A minibinder against an Aha1-like domain from the Rhizobium/Agrobacterium group

The starting design was a 90-residue minibinder that laid two helices against its target, an Activator of Hsp90 ATPase homologue 1/2-like C-terminal domain-containing protein. Every structure and outcome described here was computed, and none was measured.

Target sequence: MPASTIKVHVSHTYRVPPSVVYDAWLNPEIARRFLFATDDGHVIRADIDPHVGGRFFVVDRRPTGDAFHQGVFLELKRPQRMVFSFSVEEHDHNCDRVEINIEPLGGGSRLTLTHEMCAEWAEHEEKTRRGWAHVVAGLGRELEQQQMKATG

Starting binder: LSPEEERRLQRIEARDGMDELRGGVDLLAGYVAAKRAGKPVNRKDFETRVADFREVARFLLRNPELSEENRREVLESQARVERLIELANQ

Folding the sequences together gives this model.
């Protein structure tokens, strides 16, 4: 029986071109600073194999315990699109699908992220949206910091 | 989430939103300045940035943890963006 799904949408704009946003998402040294990072935690592991069929595994150590994030890259089309499966279980049980599209906007870019999840998890929809909103905002802060270093 | 955790998250979201709002205003002002200087501009990009600004502003004004000072800044920014739209149409 096909399960119905719900979609979570977030977007964010950046002052850098799509390729810079795309590459930051897939570079472990940059990604560990924003991807699934929390203000009161720190990322202790960021393993990212940026190829179709490659896996990622990101662990954020929080006061409440370690948070696990993993998945498999399903599409990688630099610089405008990536799709990956996603799970917060230490073992891969239920894989949601996440789509990221990055389009030019003036001299910068606009990222849109769509996370497709099973409707049975509808009570987690807003928490999921808020989590992704924080991730994409954190990327913005990281990119601003890198521009400051480049110009300073 | 506990009420304290919710308020903490709302404060983080307000911080994130204010950074995005300020950046958006700067980019809209940049469009107008470039247009007035006779430089090439993209009107569709401007309209996209206006829509994004409005979404961020609405999100911020709904946030119960937005400070009074930042609330005033959002309202002032909304007024400024309306003036930038008028200038962009000239």
């Amino acid at each position: 029986m096909p399960a119905s799904t719900i979609k979570v949408h977030v977007s964010h704009t950046y002052r850098v071109p799509p390729s810079v946003v795309y590459d930051a998402w897939l570079n472990p040294e940059i990604a560990r600073r924003f991807l699934f990072a929390t203000d009161d935690g720190h990322v202790i592991r960021a393993d990212i194999d940026p190829h179709v069929g490659g896996r990622f595994f990101v662990v954020d150590r929080r006061p409440t315990g370690d948070a696990f994030h993993q998945g498999v890259f399903l599409e990688l089309k630099r610089p405008q699109r990536m799709v990956f499966s996603f799970s917060v279980e230490e073992h891969d049980h239920n894989c949601d699908r996440v789509e990221i599209n990055i389009e030019p906007l003036g001299g910068g870019s606009r990222l849109t992220l769509t996370h497709e999840m099973c409707a049975e998890w509808a009570e987690h929809e807003e928490k999921t949206r808020r989590g992704w909103a924080h991730v994409v905002a954190g990327l913005g802060r990281e990119l601003e910091q890198q521009q400051m270093k480049a110009t300073g | 989430l506990s009420p304290e955790e919710e308020r903490r998250l709302q404060r983080i979201e307000a911080r994130d939103g204010m950074d995005e709002l300020r950046g958006g205003v700067d980019l809209l002002a940049g469009y107008v300045a470039a247009k007035r200087a006779g430089k090439p501009v993209n009107r569709k990009d401007f309209e996209t940035r206006v829509a994004d600004f409005r979404e961020v502003a609405r999100f911020l004004l709904r946030n119960p943890e937005l400070s009074e000072e930042n609330r005033r800044e959002v309202l002032e920014s909304q007024a400024r963006v309306e003036r930038l739209i008028e200038l962009a149409n000239q």

Binder helix 1 made most of the contacts. Its E6 and E13 formed salt bridges with R130 on a target helix, while its D16 and R15 lay near target R141. Binder R8, I12 and R15 met the target loop carrying D39 and D40, binder E20 rested on target H12, and binder D26 paired with target R15. On helix 2, binder D45, T48 and R49 gathered around target L105, and binder D52 paired with target R110. Each round mutated the reference, meaning the best design up to that point.

Round 1 tried E20->Q, and predicted binding deteriorated sharply. Binder E20 had packed against H12 on a target strand, whereas the mutant could not be placed with confidence. Glutamine keeps the size of glutamate but drops its charge, which suggested that the carboxylate mattered even without a salt bridge.

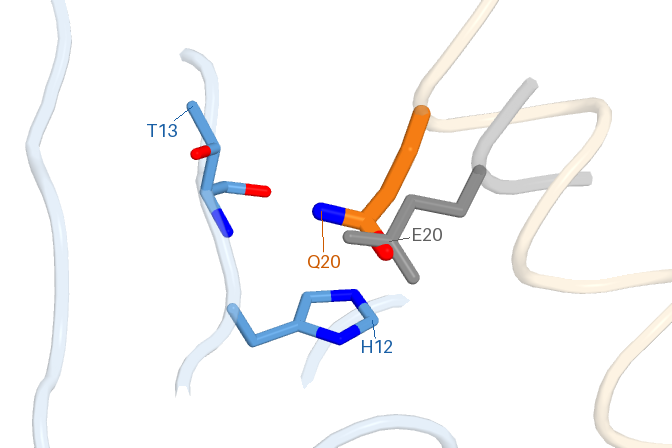
E20->Q near target H12 and T13, with the old side chain gray, the new one orange and target residues blue. In every panel, a dashed line is a polar contact in that particular model; the text counts only contacts that most of the models share.

In round 2, E6->G yielded a much looser binder in the model. The salt bridge from binder E6 to target R130 gave way to an uncertain binding mode. Glycine has no side chain to meet the arginine and also tends to weaken helices, so either effect may have contributed.

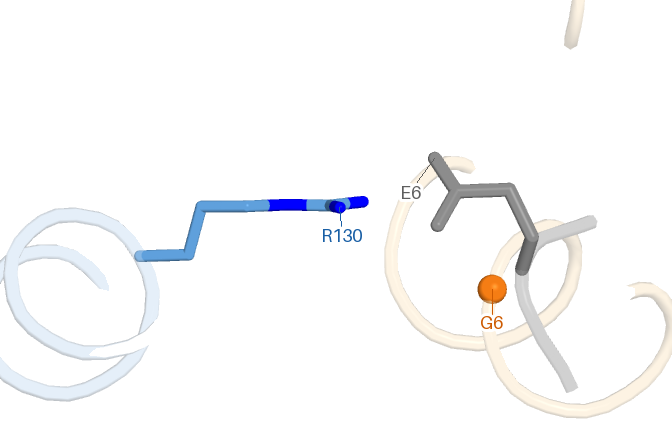
E6->G near target R130, with the variant laid onto the earlier design's pose.

Given E6->D in round 3, the model expected diminished binding, a smaller loss than with glycine. Again no reliable pose emerged. Aspartate keeps the charge but is one methylene shorter, so pairing with target R130 probably depended on reach as well.

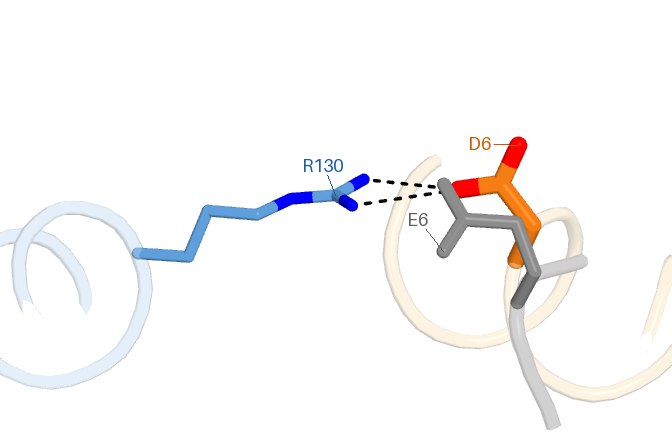
E6->D beside target R130.

Round 4 looked at E20->K, and the prediction was greatly reduced binding. The model found no convincing arrangement to replace the one in which binder E20 lay on target H12. With both a neutral and a positive replacement faring badly, this position appeared to prefer an acid.

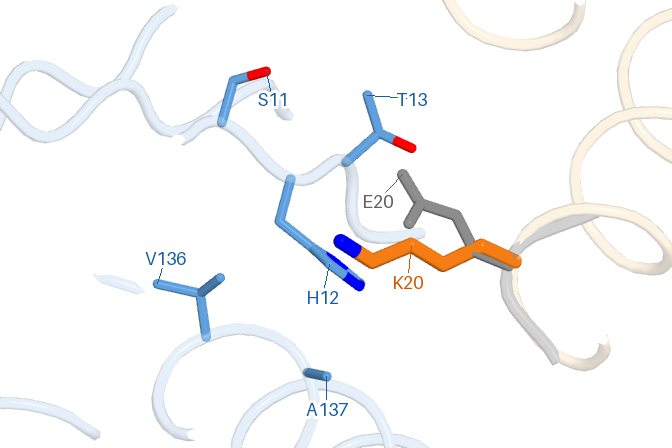
E20->K overlaid on the earlier design's pose, with target S11, H12, T13, V136 and A137.

Relative to the reference, D16->Q in round 5 made the predicted interaction far weaker. Binder D16 had hydrogen-bonded to target H134, packed on target A137 and formed a salt bridge with target R141. The mutant's placement was uncertain. A longer, neutral amide cannot make that salt bridge and may have fitted poorly against the target helix.

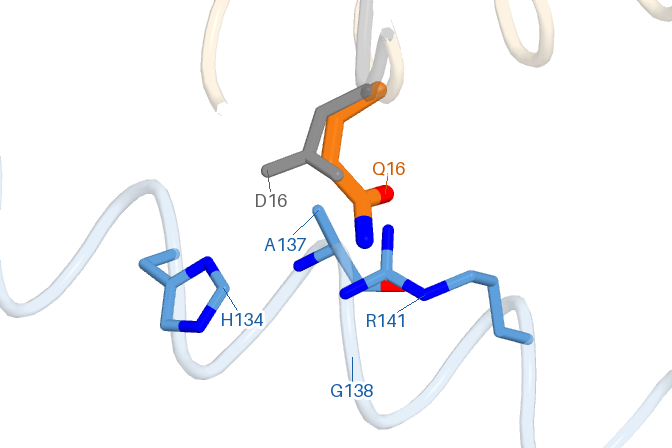
D16->Q superposed on the earlier design's pose, among target H134, A137, G138 and R141.

Round 6 brought D19->E, and predicted affinity improved over the reference. Binder D19, on helix 1, had only grazed target R141, but E19 packed against it and formed a salt bridge. The extra methylene seemingly brought the same charge within range. Binder I12 also picked up packing on target H134. This design became the reference.

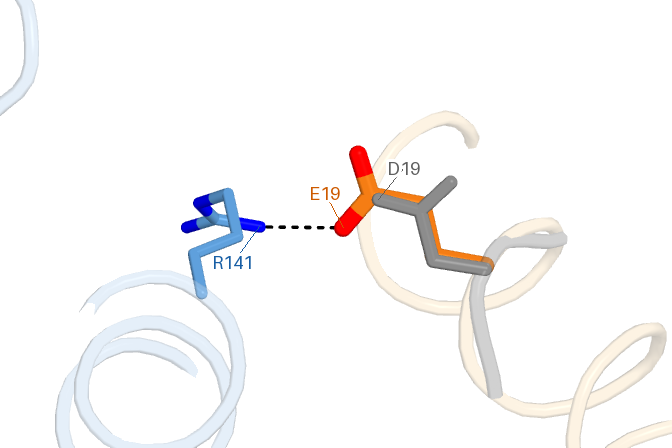
D19->E beside target R141.

After A34->R in round 7, modelled binding remained comparable. Neither side chain at this helix 1 position held a lasting contact with the target, which probably explained the tolerance. Binder I12 lost its packing on target H134 at no evident cost. The mutation was not kept.

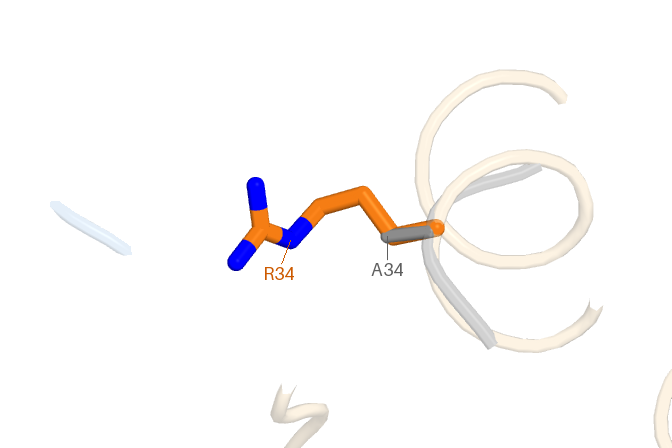
A34->R, with no target residue close enough to be drawn.

E5->Q, applied in round 8, yielded a far looser predicted binder with no dependable pose. Binder E5, near the start of helix 1, had made no consistent contact with the target, so the contacts did not explain the loss.

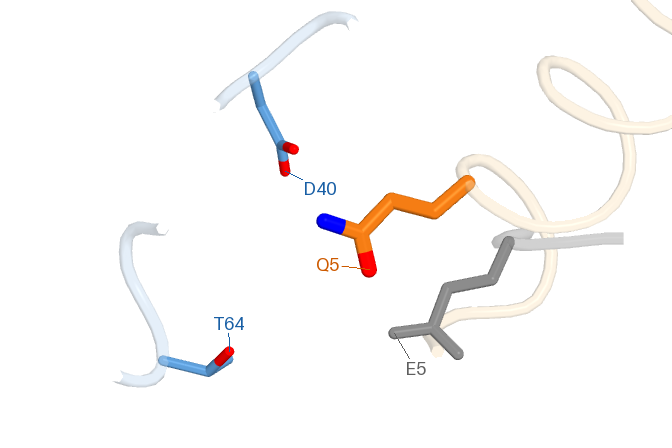
E5->Q with target D40 and T64.

With E6->W in round 9, the model expected severely diminished binding and could not settle on a placement. A bulky, neutral indole cannot reproduce the salt bridge from binder E6 to target R130. Together with glycine and aspartate, this pointed to a need for both negative charge and sufficient length.

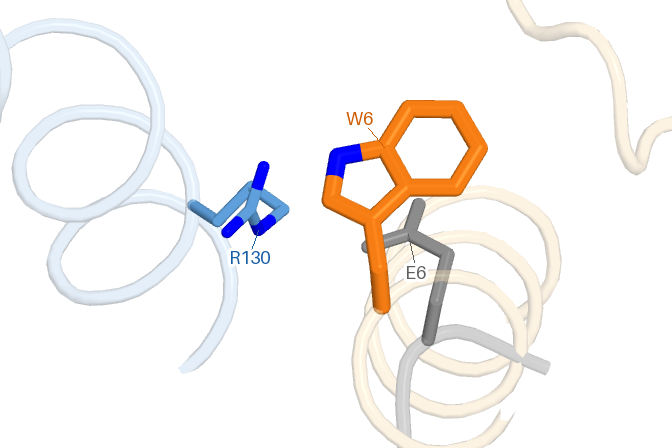
E6->W beside target R130.

For D16->K in round 10, the predicted call was a large reduction in binding. The contacts of binder D16 with target H134, A137 and R141 gave way to an ill-defined complex. Lysine would put a positive charge near that arginine, although the loss with glutamine suggested that giving up the short acid was damaging enough.

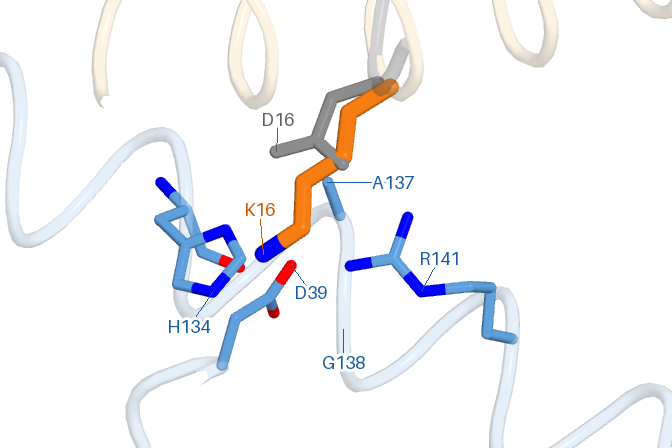
D16->K placed on the earlier design's pose, with target D39, H134, A137, G138 and R141.

In round 11, I12->L made the computed interaction weaker than in the reference. Binder I12 had packed on target D39 and H134, while leucine kept only D39. That aspartate also changed salt-bridge partners, losing binder R15 and gaining binder R8. Leucine branches farther from the backbone, and its shape may have shifted the whole patch. Losing the H134 contact was unlikely to be the full reason, since round 7 had tolerated that.

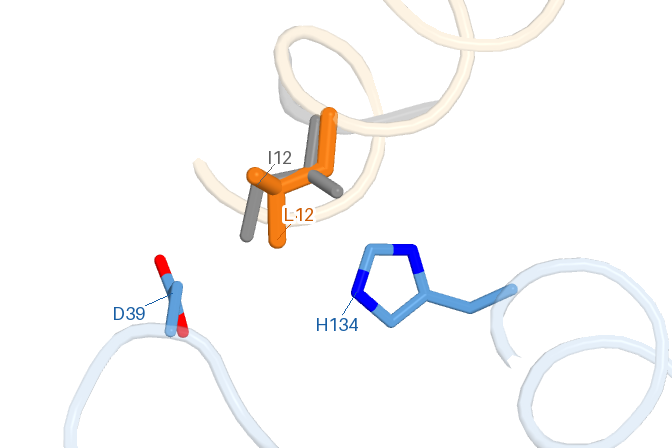
I12->L with target D39 and H134.

Round 12 tested T48->W, and predicted affinity fell far below the reference. Binder T48, on helix 2, had packed against L105 in a target loop, and the mutant had no trustworthy pose. The indole was probably too large for a spot shared with binder D45 and R49.

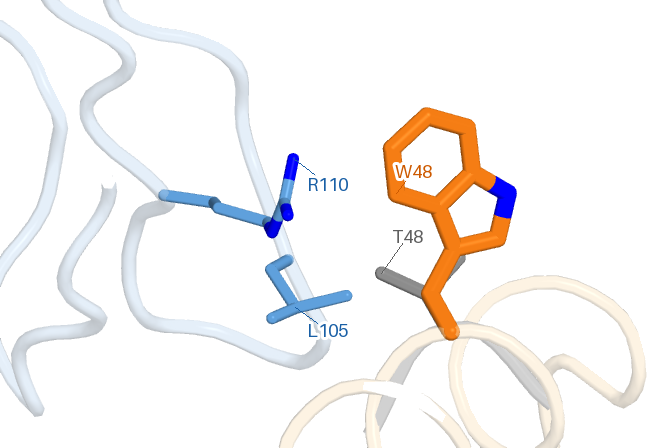
T48->W laid onto the earlier design's pose, near target L105 and R110.

After G23->R in round 13, predicted binding deteriorated greatly. Binder G23, on helix 1, had only brushed target R15, and the arginine variant could not be positioned reliably. A long, positive side chain next to a target arginine may have brought both crowding and repulsion.

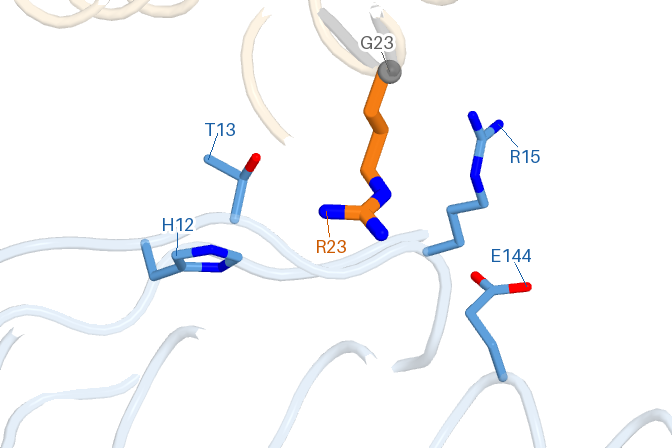
G23->R overlaid on the earlier design's pose, with target H12, T13, R15 and E144.

In round 14, L27->D gave a much looser binder in the model, with its placement left in doubt. Binder L27 had lain at the edge of contact with target R15. An acid might seem suited to that neighbor, but aspartate removes nonpolar surface and favors helices less than leucine, which may have outweighed any attraction.

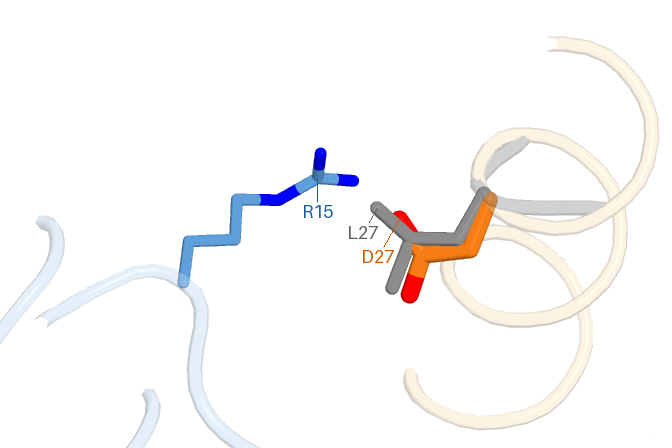
L27->D superposed on the earlier design's pose, beside target R15.

Given Q10->N in round 15, the model expected diminished binding. Binder Q10, on helix 1, had made only marginal contact with target R130, whereas N10 hydrogen-bonded to it. The contacts therefore did not account for the decline, though asparagine's poorer fit to helices could have played a part.

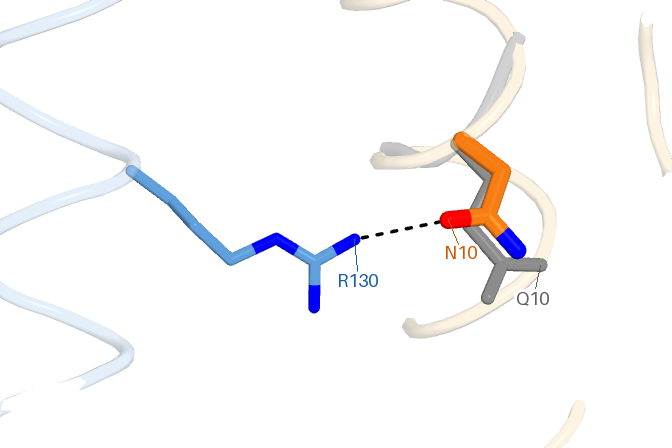
Q10->N beside target R130.

Round 16 looked at G23->V, which was predicted to enhance binding greatly. Where glycine had scarcely reached target R15, valine packed against both target R15 and E144. A compact nonpolar group plausibly filled the gap beside their aliphatic stems without the length or charge of arginine. This design became the reference.

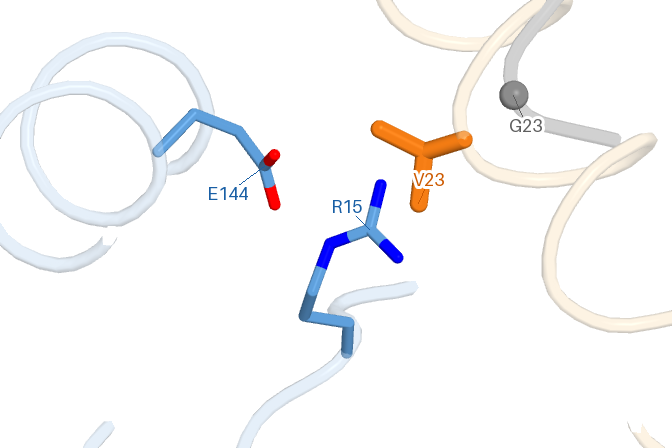
G23->V with target R15 and E144.

The best design overall carried D19->E and G23->V. Its modelled interface was confident, and its predicted binding was far better than that of the start. It kept the original contacts, and its additional packing included binder L9 on target R130, binder L27 on target R15 and binder D52 on target T13.

Final binder: LSPEEERRLQRIEARDGMEELRVGVDLLAGYVAAKRAGKPVNRKDFETRVADFREVARFLLRNPELSEENRREVLESQARVERLIELANQ

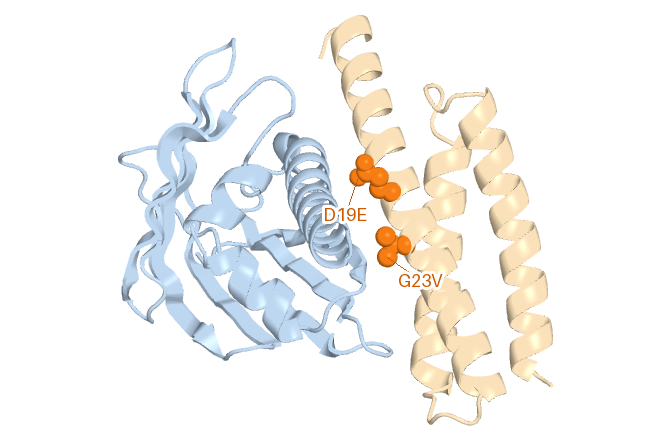
The final complex, with the target pale blue, the binder pale orange and the side chains that differ from the start as orange spheres.

For this target, the predictions favored a helix 1 bearing acids of the proper length: glutamate at binder position 6 for target R130, aspartate at 16 and glutamate at 19 for target R141, and glutamate at 20 against target H12. Packing was best served by isoleucine at binder position 12, a compact nonpolar valine at 23, leucine at 27 and the small threonine at 48 against target L105. Binder E13, D26 and D52 supplied further salt bridges to target arginines but were never varied. The predictions disfavored neutralizing or reversing the tested acids, including binder E5, shortening binder E6 or Q10, and placing arginine at 23, aspartate at 27 or tryptophan at 48.